User: The target is a bacterial BspA family leucine-rich repeat surface protein, or one domain of it: MSKYKYTPKTKKELIELIEDESIYLGDIDTKYITDMSYLFAGCTRKDFSGIETWNTSNVENMSHMFANCEFFNQDISGWDVGNVVVMVSMFYNCTAFNQPLGDWDVSNVVDMKGMFHKCTSFNQNISKWNTSNVEDMAYMFWGCQAFNQDISSWNINCVEIIEDMLENCPIDNSNKPKNLKKLSV

The starting binder is a 64-residue minibinder: QKYRRFSMPLGGFRTKEEAEKMVKEEIEDLKKRPGFDEESVRVFIRYNPEYRYYQARIKWLREL

Where do they meet?

Model: Mostly on the target's loops. The binder's first strand runs past target G42, N68, Y92, K113 and Y139. Its helix and the following loop face target Y92, K118 and W142, while its third strand and a nearby loop reach target Y38, K11 and I15. Every structure and binding effect here, however plausible, is computed rather than measured.

User: Is binding preserved, improved or reduced following G12V/F13K/R14N in the binder?

Model: Greatly reduced, in the prediction, with no reliable pose. In the starting design, the backbone of G12 on the first strand hydrogen-bonds to target G42 and N68, F13 rests on target N68, and loop residue R14 bonds to the target's A41 backbone. Valine may crowd that close approach, though any of the swaps could be responsible.

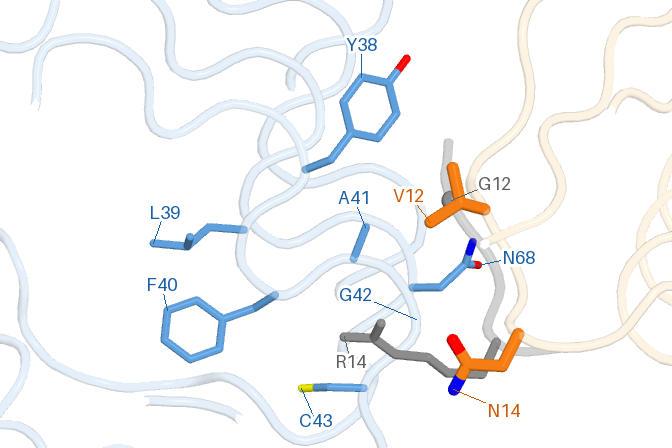
G12V and R14N near target A41, G42 and N68, with old side chains gray, new ones orange and target residues blue. The close-ups each come from a single predicted structure, whose polar contacts are dashed; a bond that most other predictions lack is treated as absent in the text.

User: What consequence does M8L/R14L/Y51H have?

Model: Predicted binding becomes much weaker, and the binder's placement is uncertain. First-strand M8 normally lies against target H117, Y139 and W142, and loop residue Y51 covers target K11 and I15. Branched leucine may fit those rings less well than flexible methionine, but the changes at 14 and 51 cloud the cause.

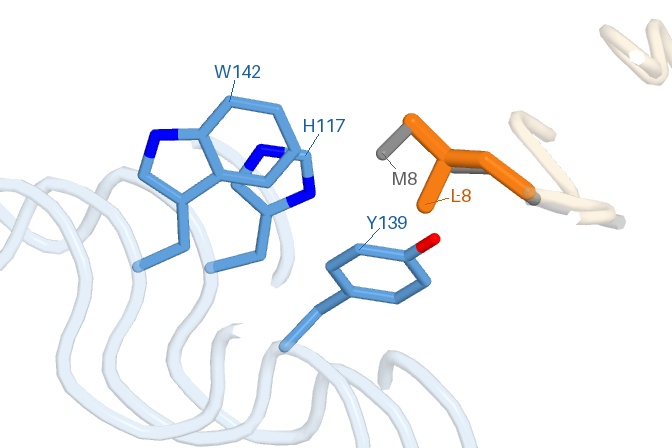
M8L beside target H117, Y139 and W142.

User: After F13Y/E25L, does the binder attach better than before?

Model: No, it is predicted to attach less well. Tyrosine rests on target N68 just as phenylalanine does. On the helix, E25 only grazes target K118, and leucine makes no lasting contact. Losing a negative charge near that lysine might matter, but the contacts offer little explanation.

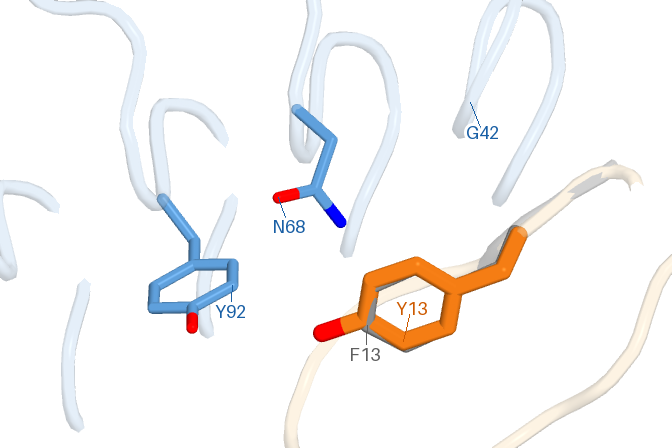
F13Y with target G42, N68 and Y92.

User: How does L10A/G12S/E26K alter the interaction?

Model: The modelled interaction is sharply diminished, with no dependable pose. L10 on the strand and E26 on the helix ordinarily meet target Y92, and E26 forms a salt bridge with target K118. Alanine offers less surface, lysine puts like charges together, and serine adds bulk at 12. Each could contribute.

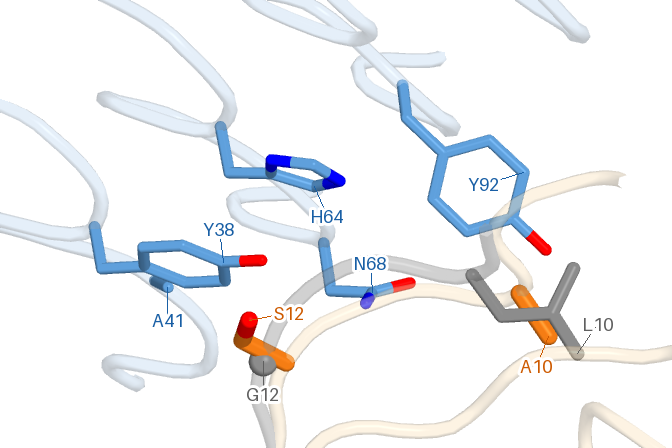
G12S and L10A, laid onto the earlier design's pose, near target A41, N68 and Y92.

User: Does the F13I/E25D/Y51R variant enhance binding?

Model: No, it strongly reduces predicted binding and leaves the pose unresolved. The binder gives up the rings that lie on target N68 and on target K11 and I15, and its acid at 25 shortens. Arginine near K11 may be repelled, although nothing isolates that effect.

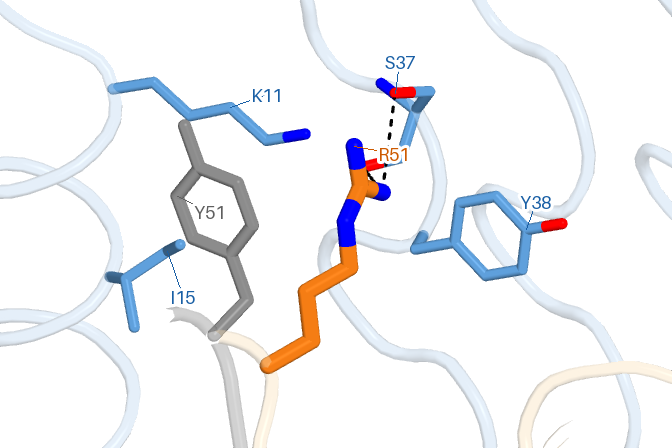
Y51R near target K11, I15 and Y38.

User: Does G12I/F13K/R33H give the target a stronger partner than the running best?

Model: No, a far weaker one is predicted, again without a trustworthy pose. Histidine is poorly suited to keep the salt bridges from binder loop residue R33 to target D164 and E167. Every variant replacing G12 so far fares badly, which suggests a tight fit there, though other swaps always accompany it.

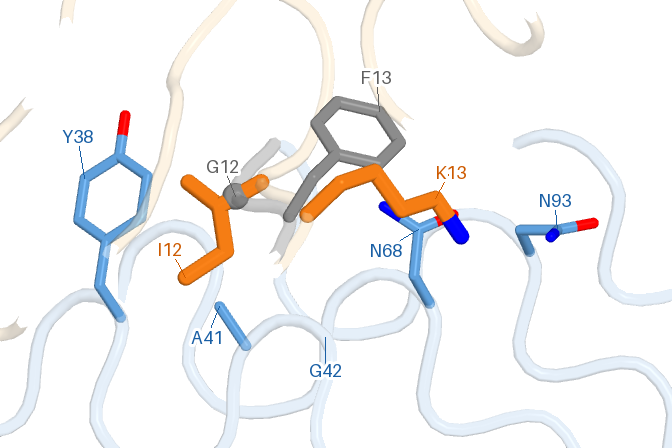
G12I and F13K, laid onto the earlier design's pose, near target A41, G42 and N68.

User: Is binding preserved, improved or reduced following F6Y/R33L?

Model: Roughly preserved, by prediction. Tyrosine on the first strand keeps phenylalanine's contact with target E163. L33 gives up the salt bridges but still lies against target W142 and E167, so packing may matter more than charge here. The starting design remains the running best.

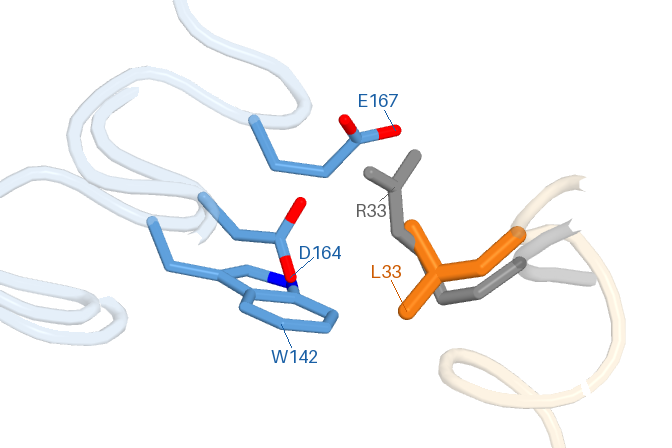
R33L with target W142, D164 and E167.

User: What does E25F/R33K do to binding?

Model: It is expected to become much weaker, and no convincing pose emerges. Lysine keeps the charge at 33, yet that does not protect this variant. Since leucine seems tolerated there, suspicion falls partly on the bulky F25 replacing an acid near target K118, but the cause remains open.

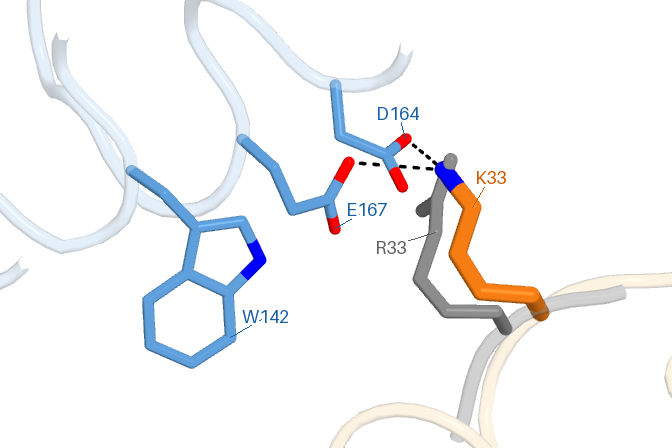
R33K near target W142, D164 and E167.

User: Does the binder attach better after R14K/R33M/Q55K?

Model: No, less well in the model. The new side chains retain packing but shed polar contacts: K14 loses the hydrogen bond to target A41, M33 the salt bridges, and K55, on the third strand, the hydrogen bond to target Y38. The losses may add up, but their shares are unknown.

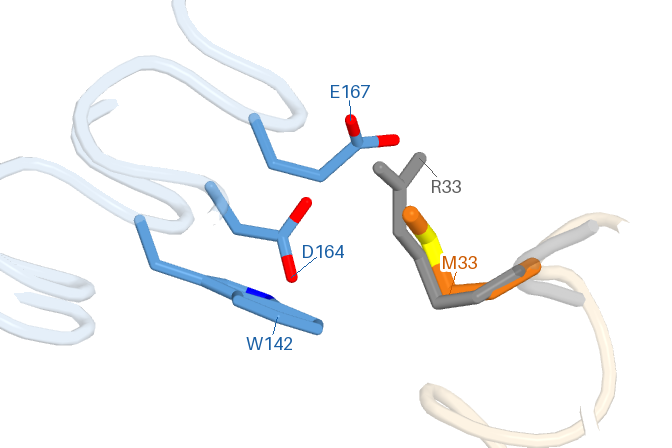
R33M beside target W142, D164 and E167.

User: State how F6M/M22Q alters the interaction.

Model: The predicted interaction is enhanced, making this the running best. M6 maintains the contact with target E163. On the helix, Q22 packs against target Y92 as methionine does and adds a hydrogen bond to it. An amide suits tyrosine's hydroxyl, which could explain the gain, though M6 may share the credit.

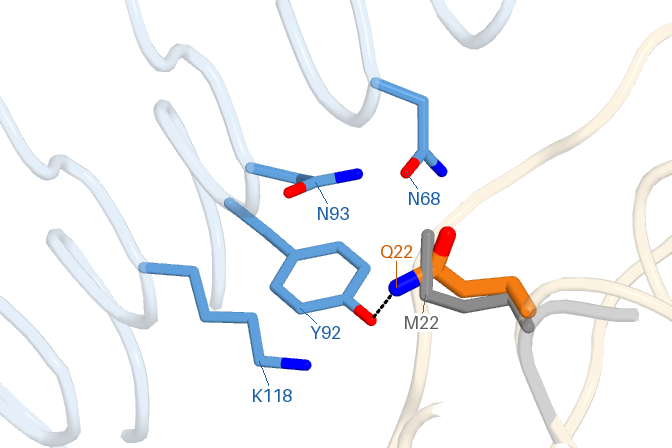
M22Q with target N68, Y92 and K118.

User: Does M6I/R14K enhance binding from there?

Model: No, it greatly reduces computed binding. I6 still touches target E163, and K14 touches target G42, as R14 does in the running best. The contacts do not account for the drop.

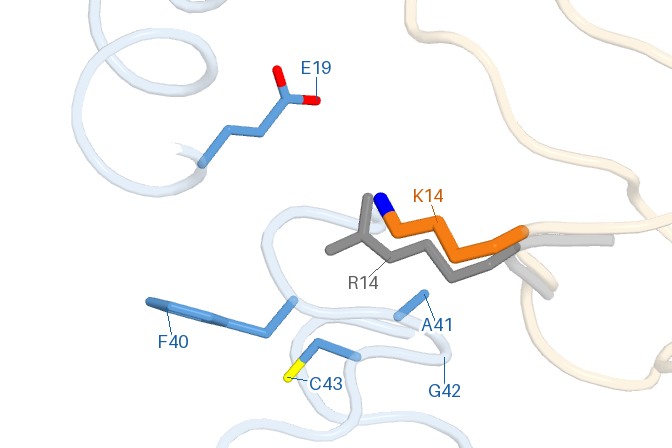
R14K near target A41, G42 and C43.

User: Does R4K/E26V make a stronger partner than the running best?

Model: No, a much weaker one in the prediction. First-strand R4 rests on target V185, whereas K4 bonds to its backbone and forms a salt bridge with target E163. But V26 only brushes target Y92 and K118, losing glutamate's hydrogen bonds to target Y92 and H117 and its salt bridge to K118. Binder D29 also loses its bridge to K118, and a backbone bond to target N68 shifts from binder L10 to G11. The losses around K118 probably outweigh the gains.

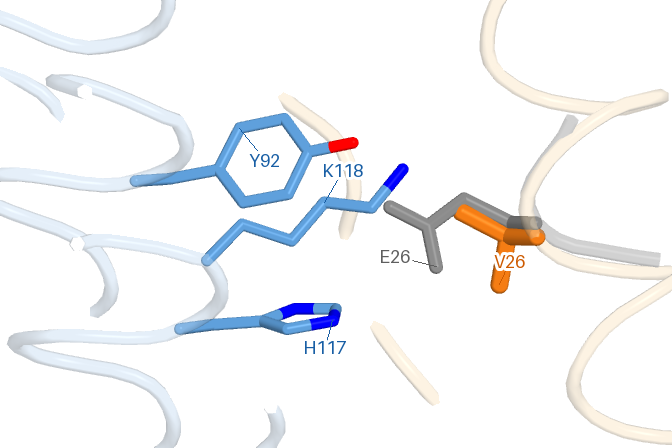
E26V facing target Y92, H117 and K118.

User: Is binding preserved, improved or reduced with R4K/E26D?

Model: Heavily reduced, as modelled. K4 again pairs with target E163. D26 keeps the hydrogen bond to target Y92 and the salt bridge to target K118, but no longer packs on them or bonds to target H117. Glutamate's extra reach may matter, although R4K appears in both variants and could itself be costly.

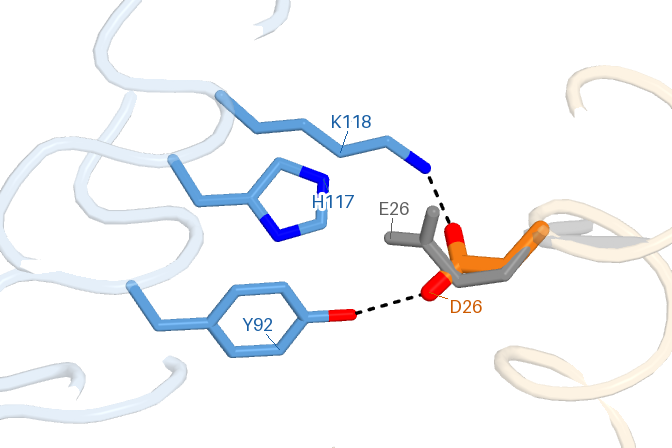
E26D facing target Y92, H117 and K118.

User: What consequence does R4V/S7D have?

Model: Predicted binding becomes stronger, and both swaps are carried forward. V4 leaves target V185 and just skims target E163. The backbone hydrogen bond from binder position 7 moves from target Y139 to K113, while binder M6 gains packing on Y139. The strand may settle better, perhaps helped by an acid near that lysine.

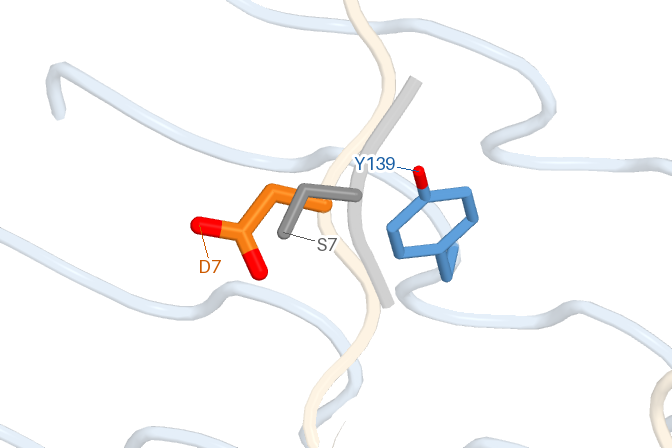
S7D beside target Y139.

User: After R14K/R33I/Y53I, does the binder attach better?

Model: Yes, it is predicted to attach better and becomes the running best. K14 trades a hydrogen bond to target A41 for contact with target C43, keeping G42. I33 drops the salt bridges but stays on target W142 and E167. On the third strand, I53 keeps tyrosine's contact with target Y38, while binder Y51 now also reaches Y38 and hydrogen-bonds to target K11. Binder Q22 loses its packing on target Y92. The smaller I53 may make room for Y51, and since R14K also occurs in weaker variants, its own effect is unclear.

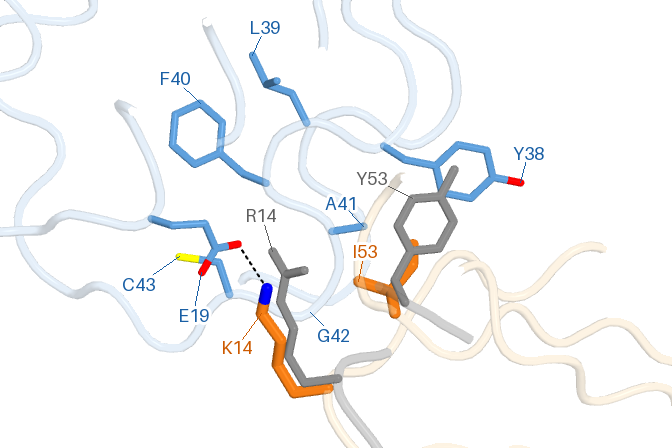
R14K and Y53I near target Y38, G42 and C43.

User: How does M6I/I53Y alter the interaction?

Model: The predicted interaction is greatly diminished. I6 keeps target E163 but loses target Y139, and Y53 still meets target Y38. Elsewhere, binder P9, K14 and Y51 lose their packing on target K113, G42 and Y38, respectively. This fits the idea that Y53 crowds Y51. Both variants containing M6I fare poorly, hinting that early branching is unwelcome at 6, though neither isolates it.

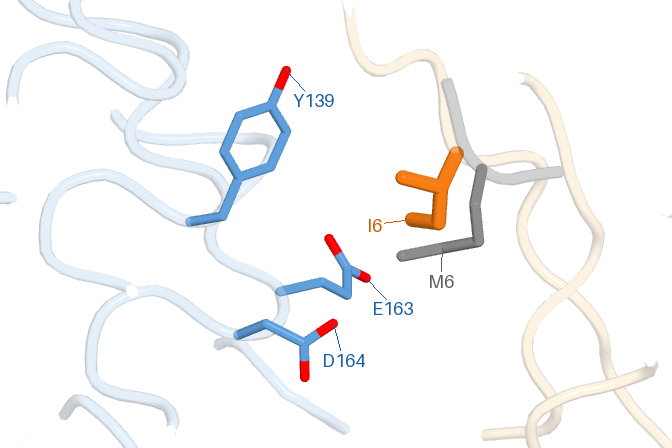
M6I near target Y139, E163 and D164.

User: Which design is best overall?

Model: The one carrying R4V/F6M/S7D/R14K/M22Q/R33I/Y53I, which has a confidently modelled interface and is predicted to bind far better than the start: QKYVRMDMPLGGFKTKEEAEKQVKEEIEDLKKIPGFDEESVRVFIRYNPEYRIYQARIKWLREL

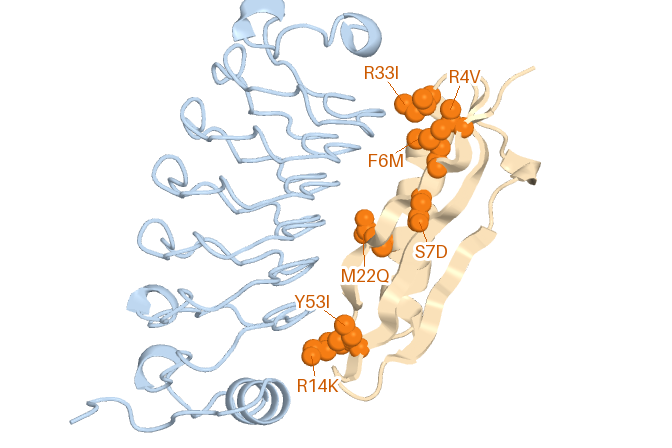
The final complex, with the target pale blue, the binder pale orange and side chains that differ from the start as orange spheres.

User: What does this target want from a binder?

Model: The predictions favor a first strand lying close to the target's loops. That means flexible methionines at binder positions 6 and 8 against target Y139 and its neighbors, L10 on target Y92, F13 on target N68, and glycine at 12, where the backbone bonds to target G42 and N68.

On the helix, they favor Q22 and E26 hydrogen-bonding to target Y92, with the acids E26 and D29 pairing with target K118. Target W142 suits nonpolar side chains such as binder L30 and I33, and salt bridges from 33 appear dispensable. Around target Y38, the favored arrangement is a compact I53 alongside Q55 and the Y51 ring, which also reaches target K11 and I15.

The predictions argue against adding a side chain at binder position 12, shortening or removing the acid at 26, placing isoleucine at 6, or replacing E25 or Y51. Because every variant combines swaps, these preferences remain inferences.